Designing a Minibinder Against NapF

The target is NapF, a bacterial ferredoxin-type protein, and the sequence used here may cover just one of its domains.

Target sequence: MGQNTTAARPREGFSRRGFLTGRPAPAFRPLPPGISMETLSACTGCGDCVSACPQQILLVADGHVAVDFSLDECTFCGACATACPEPVFSDSPAMQHVAAISDACLARRGVTCMTCRDACPESAIRFAPRAGGPFLPVLDAGLCTGCGACIAPCPSNAIAARPREVAHA

Starting binder, 73 residues: DYILYKKFIQFLLEILQNGSKKDREKLEFYMIYKFKEIIDELKKLKNERKKRKLKIFLKQLIRIYDQFYIDNQ

Computed backbone of the complex, before any changes:
């Protein structure tokens, strides 16, 4: 028996469209800076970058490197690229993702919270006034480096890394 | 470690919304003790990244404490 899938995105947890087809969509896994989907295929899953990361945010998932921002942020130090023996990392240490703030955000639910603004080193998150409640977070994707600094401290787990095209849509 | 800070913040938010008056009063006193502990730790820390994280946690606590105070008026 199929689930009713015509409803708006539920608040409780799906920031992605994984429920519509009866097959789970692959989870988005953020990549370290300098990796693209094109270069990721060169990753052997050796774990040298995992050991090298001073923030200890890297892991190997499904044979390839990924970032877990629930642990800590990326400082763009380059240790992962230096440690990698394969042509996985480009010369440009840019992230392929931005932060995206879901409806689990406490401010959107009427509870005062500005943690993500306080955590952002690039001032990419502002809180905009509104009538009848706490100010709401507004993310400037052009300023966001994708460092993940806002993700771990979010009390309601409302912030995730999303591909830049998805985050901008 | 953000995992521990986050779990504590989530616990405080739960008590703010759903806790008994007695539980809220106990946590209000505990939060004052926690503020002192955090401020003392900030004075000792040399690592700027750890200081920044602890300041974020302190700001979260202050905002929750303000909600306890408002709700108890």
């Amino acid at each position: 028996m199929g689930q009713n899938t015509t409803a708006a995105r539920p608040r409780e947890g799906f920031s992605r469209r994984g429920f519509l087809t009866g097959r789970p969509a692959p989870a988005f896994r953020p990549l370290p800076p300098g990796i693209s989907m094109e270069t990721l295929s060169a990753c052997t899953g050796c774990g040298d970058c995992v050991s090298a990361c001073p923030q200890q945010i890297l892991l190997v998932a499904d044979g390839h490197v990924a970032v877990d921002f629930s642990l800590d942020e990326c400082t763009f130090c380059g240790a992962c690229a230096t440690a990698c023996p394969e042509p996985v990392f480009s010369d440009s240490p840019a992230m392929q993702h931005v932060a995206a703030i879901s409806d689990a955000c406490l401010a959107r639910r009427g509870v005062t919270c500005m943690t993500c603004r306080d955590a952002c080193p690039e001032s990419a998150i502002r809180f905009a006034p509104r009538a009848g409640g706490p100010f709401l977070p507004v993310l400037d994707a052009g300023l966001c480096t994708g460092c993940g600094a806002c993700i771990a401290p979010c009390p309601s787990n409302a912030i995730a890394a999303r591909p830049r095209e998805v985050a901008h849509a | 470690d953000y995992i521990l800070y986050k779990k504590f913040i989530q616990f405080l938010l739960e008590i703010l919304q759903n806790g008994s008056k007695k539980d809220r009063e106990k946590l209000e006193f505990y939060m004052i003790y926690k503020f002192k502990e955090i401020i003392d730790e900030l004075k000792k820390l040399k690592n700027e990244r750890k200081k920044r994280k602890l300041k974020i946690f302190l700001k979260q606590l202050i905002r929750i404490y303000d909600q306890f105070y408002i709700d108890n008026q």

The site on the target consists mostly of loops, with a few helical residues. It includes an acidic pair, Asp72 and Glu73, a stretch from Gly110 to Ala119, and a proline-rich loop from Ala152 to Asn157. The starting binder lays helix 1 against that loop and helix 3 against the other two regions. All structures and changes in binding below come from computation, with nothing measured. Each variant makes one swap in the running best, which at first is the starting binder.

Variant 1. Ile3Arg changes a residue in binder helix 1 that has no steady contact with the target. Predicted effect on affinity: beneficial, so the swap is carried forward. The arginine makes no steady contact either. Elsewhere, binder Leu13 now packs against target Leu106, while binder Arg49 gains a salt bridge to target Asp72 and leaves target Thr75. Any benefit appears indirect, and the contacts do not show how it arises.

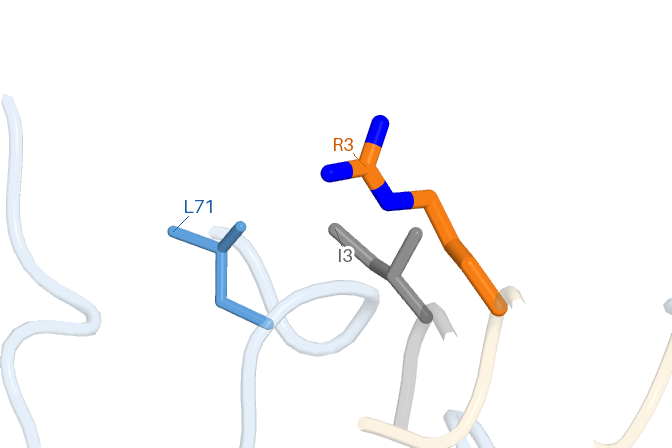
Ile3Arg near target Leu71, with the old side chain in gray, the new one in orange and the target in blue. In every panel, a dashed line is a polar contact in that particular model; the text goes by what most predictions agree on, which may be fewer bonds.

Variant 2. Leu58Phe alters a helix 3 residue that makes no lasting contact with the target. According to the prediction, this variant binds about as well as the running best, and Leu58 stays. The phenylalanine does not engage the target either, so its larger ring probably has nothing to add.

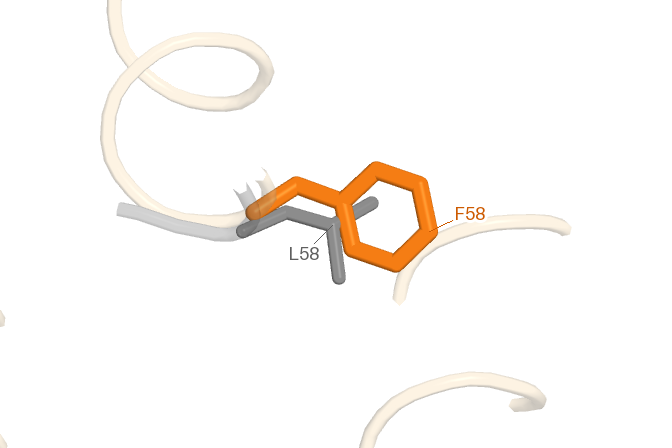
Leu58Phe, with no target residue close enough to be drawn.

Variant 3. Ile64Met changes another helix 3 residue without a steady target contact. In a word, the prediction is "better", and Met64 joins Arg3 in the running best. The methionine just grazes target Thr112, and binder Gln60 gains a hydrogen bond to the backbone of target Met114. A flexible, unbranched side chain may let the helix settle more closely against this stretch.

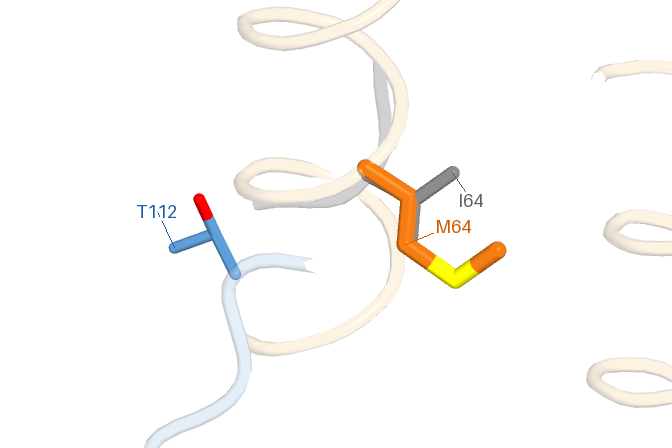
Ile64Met beside target Thr112.

Variant 4. Gln60Glu replaces a helix 3 glutamine that hydrogen-bonds to target Thr115 and to the backbone of Thr112 and Met114, while resting against Cys113. Predicted affinity class: severely compromised, so Gln60 stays. Glutamate keeps most of these contacts and adds a bond to the Thr115 backbone, but loses the one to Thr112. Binder Lys6, Leu13 and Arg63 also lose some packing. An amide can both donate and accept hydrogen bonds, whereas a carboxylate only accepts, and its charge is probably costly in so snug a spot.

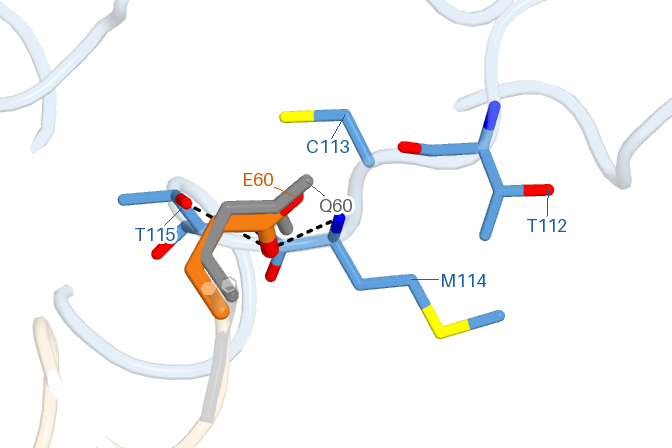
Gln60Glu with target Thr112, Cys113, Met114 and Thr115.

Variant 5. Gln10Asn shortens a helix 1 residue that hydrogen-bonds to the backbone of target Pro155. Effect on affinity: essentially none expected, and the running best is unchanged. Asparagine makes the same bond, which suggests that either amide can reach.

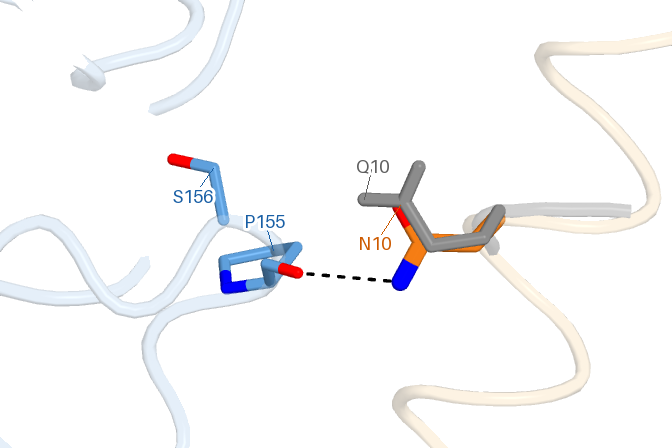
Gln10Asn with target Pro155 and Ser156.

Variant 6. Gln17Glu puts a negative charge on a helix 1 residue that only brushes target Val111. The variant is predicted to bind much like the running best, and it is set aside. Glutamate lightly touches target Arg109 without forming a salt bridge. Binder Met64 gains packing on target Val111, while binder Lys6 loses it on target Cys154. The same chemical change as at position 60 seems to matter little at the rim of the interface.

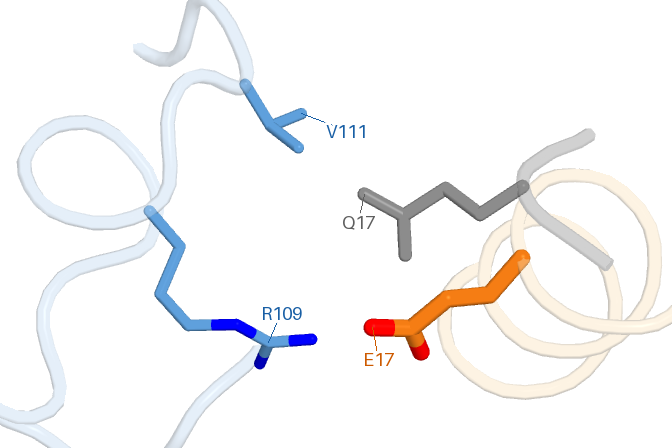
Gln17Glu with target Arg109 and Val111.

Variant 7. Arg63Asn replaces a helix 3 arginine that lies against target Thr112 and Met114 and forms a salt bridge with Asp118, although it also sits near the like-charged Arg117. The one-word prediction is "worse", and Arg63 is kept. Asparagine makes only a glancing contact with Met114, and packing shifts at several other binder positions. Losing the salt bridge and the long side chain probably outweighs any relief from repulsion.

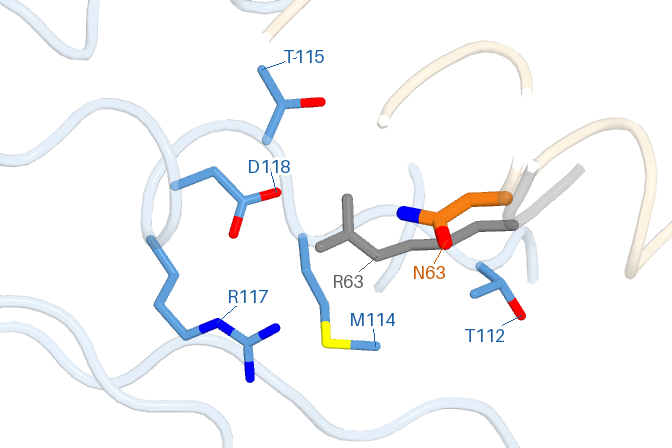
Arg63Asn with target Thr112, Met114, Arg117 and Asp118.

Variant 8. Gln60Lys returns to the binder glutamine that bonds to target Thr112, Met114 and Thr115. Expected affinity class: severely compromised, and the swap is dropped. The model cannot place this variant on the target with confidence, so there are no reliable contacts to read. Since charges of both signs fare badly, the position likely needs a neutral group that both donates and accepts hydrogen bonds.

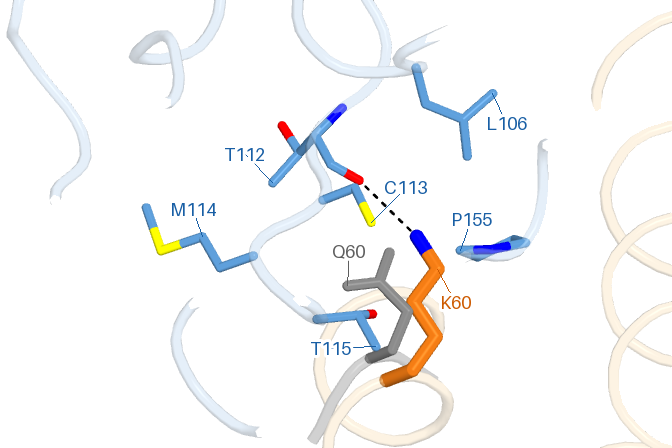
Gln60Lys with target Thr112 through Thr115, Leu106 and Pro155.

Variant 9. Arg52Val removes a helix 3 arginine that forms a salt bridge with target Glu73 and a hydrogen bond to the backbone of Ala119. Predicted effect on affinity: about none, so the running best stands. Valine keeps neither interaction and makes no steady replacement. The contacts do not explain this tolerance, though salt bridges exposed to water often contribute little.

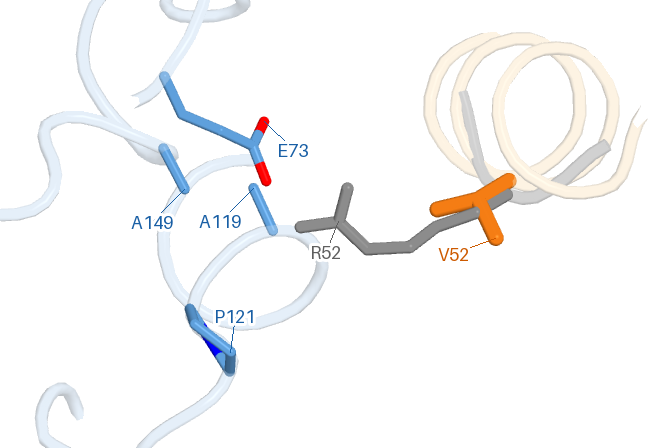
Arg52Val with target Glu73, Ala119, Pro121 and Ala149.

Variant 10. Arg49Tyr changes the helix 3 arginine that pairs with target Asp72. According to the prediction, the variant binds less well than the running best, which keeps Arg49. Tyrosine hydrogen-bonds to target Gln55 and Asp72 and packs against both, as well as Glu73. Binder Lys53 gains a salt bridge to target Glu73, but binder Lys6, Leu13 and Ile56 lose some packing. The acidic patch may prefer a positive charge here, or the ring may nudge the binder out of position.

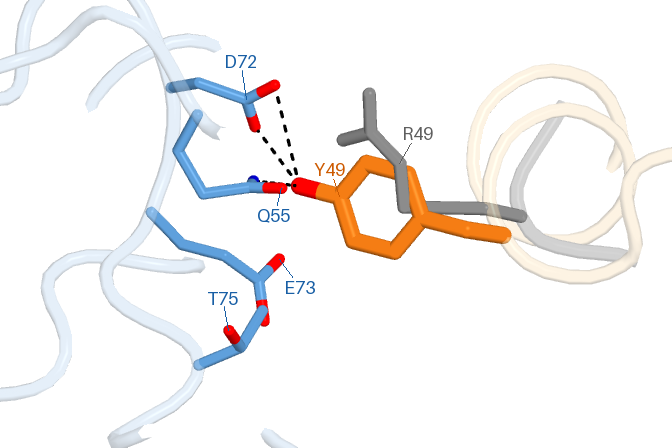
Arg49Tyr with target Gln55, Asp72, Glu73 and Thr75.

Variant 11. Tyr2Phe takes the hydroxyl off a helix 1 ring that rests on target Ala152 and Pro153. Summed up in a word, the prediction is "neutral", and Tyr2 stays. Phenylalanine covers the same two residues, so the hydroxyl appears dispensable.

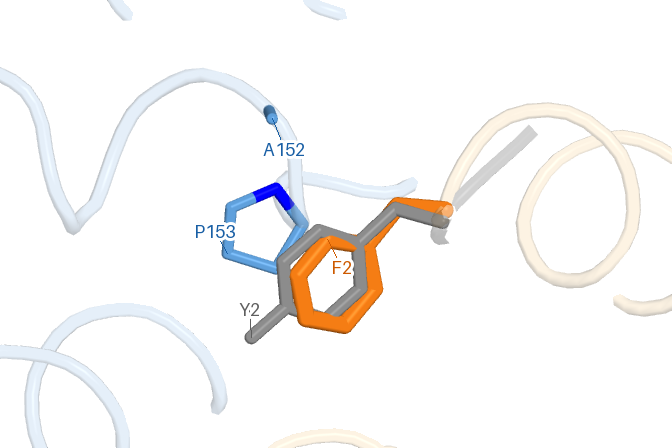
Tyr2Phe against target Ala152 and Pro153.

Variant 12. Tyr2Leu replaces that same ring on target Ala152 and Pro153 with an aliphatic side chain. Predicted affinity class: essentially unaltered, and the swap is not adopted. Leucine keeps both contacts. Binder Ile56 gains packing on target Thr115, and binder Lys6 loses it on target Cys154. This small nonpolar patch seems content with a hydrophobic partner, aromatic or not.

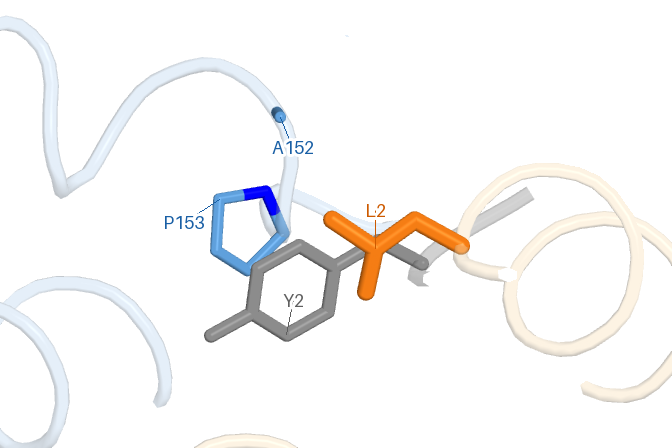
Tyr2Leu against target Ala152 and Pro153.

Variant 13. Arg63Leu puts a hydrophobic residue in place of the binder arginine that spans target Thr112, Met114 and Asp118. Expected effect on affinity: detrimental, so the arginine remains. Leucine packs only against Thr112. Binder Gln60 loses its bond to the target Met114 backbone, and binder Lys59 comes against target Asp118 but also near Arg117. Nonpolar packing alone apparently cannot replace arginine's reach and charge.

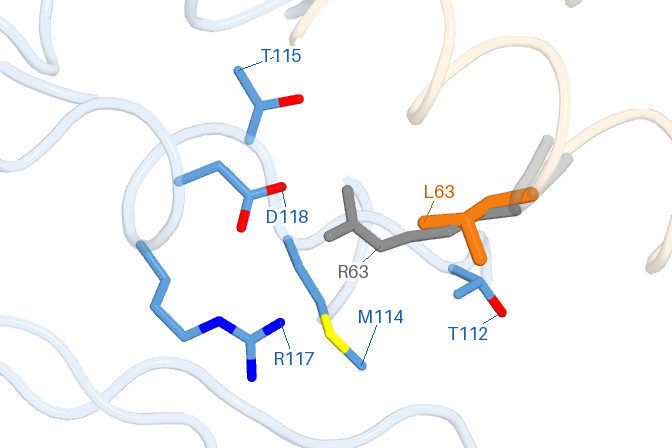
Arg63Leu with target Thr112, Met114, Arg117 and Asp118.

Variant 14. Arg63Gln offers a fairly long, neutral polar side chain in place of the same arginine, the partner of target Asp118. The variant is predicted to bind more weakly than the running best, and it is discarded. Glutamine hydrogen-bonds to the backbone of target Met114, but gives up the salt bridge and the arginine's packing. All three replacements lack the charge pair with Asp118 and are shorter than arginine, so charge, length or both may be responsible.

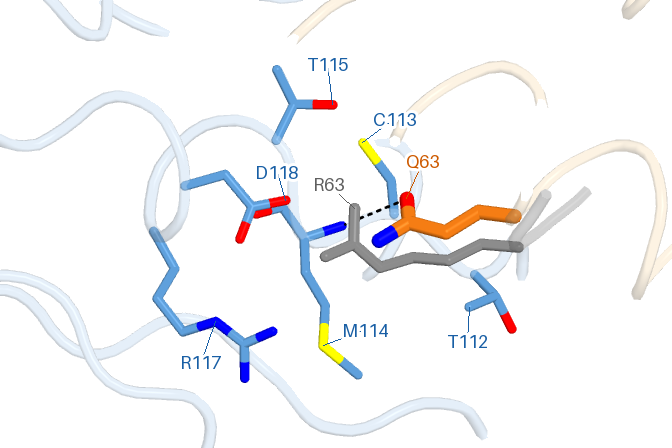
Arg63Gln with target Thr112 through Thr115, Arg117 and Asp118.

Variant 15. Ile9Lys changes a helix 1 residue that packs against target Pro155. Put briefly, the prediction is "far worse", and Ile9 is retained. Lysine still touches Pro155 and adds a hydrogen bond to the Pro153 backbone. However, binder Lys6 loses its bond to the target Ala152 backbone and its packing on Cys154, and binder Gln60 loses its bond to target Thr112. A charge on this nonpolar surface, right beside Lys6, probably unsettles the surrounding contacts.

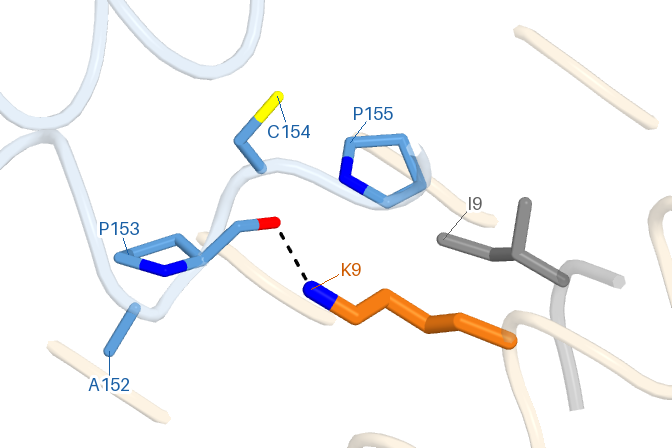
Ile9Lys with target Ala152, Pro153, Cys154 and Pro155.

The best design overall is Ile3Arg+Ile64Met, which is predicted to bind far better than the starting binder and has a confidently modelled interface.

Final sequence: DYRLYKKFIQFLLEILQNGSKKDREKLEFYMIYKFKEIIDELKKLKNERKKRKLKIFLKQLIRMYDQFYIDNQ

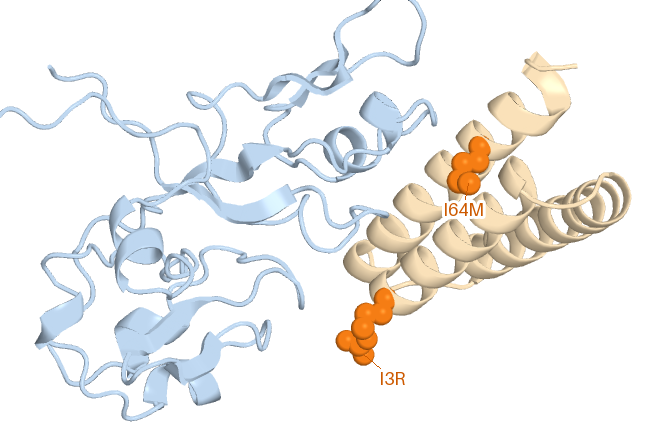
The whole final complex, with the target in pale blue, the binder in pale orange and the side chains that differ from the start as orange spheres.

What does this target want from a binder? On helix 3, the predictions favor a neutral glutamine at position 60 to bond with the target's Thr112 to Thr115 stretch. They also favor arginine at 63, reaching target Asp118, and arginine over tyrosine at 49, facing target Asp72. On helix 1, they favor the nonpolar isoleucine at 9 against target Pro155, and accept any of the three hydrophobic residues tried at 2 and either amide at 10.

In the final model, binder Lys6 also bonds to the proline-rich loop, Lys53 pairs with target Asp72, Ile56 lies on target Asp118 and Ala119, and Leu13, Gln67 and Phe68 gather around target Val111. None of these binder positions was varied. Arg3 and Met64 are favored despite little direct contact, while positions 17, 52 and 58 tolerate the swaps tried. The predictions argue most strongly against a charge at 60 or a lysine at 9, and also against giving up the arginines at 49 and 63, even when the replacement makes new hydrogen bonds.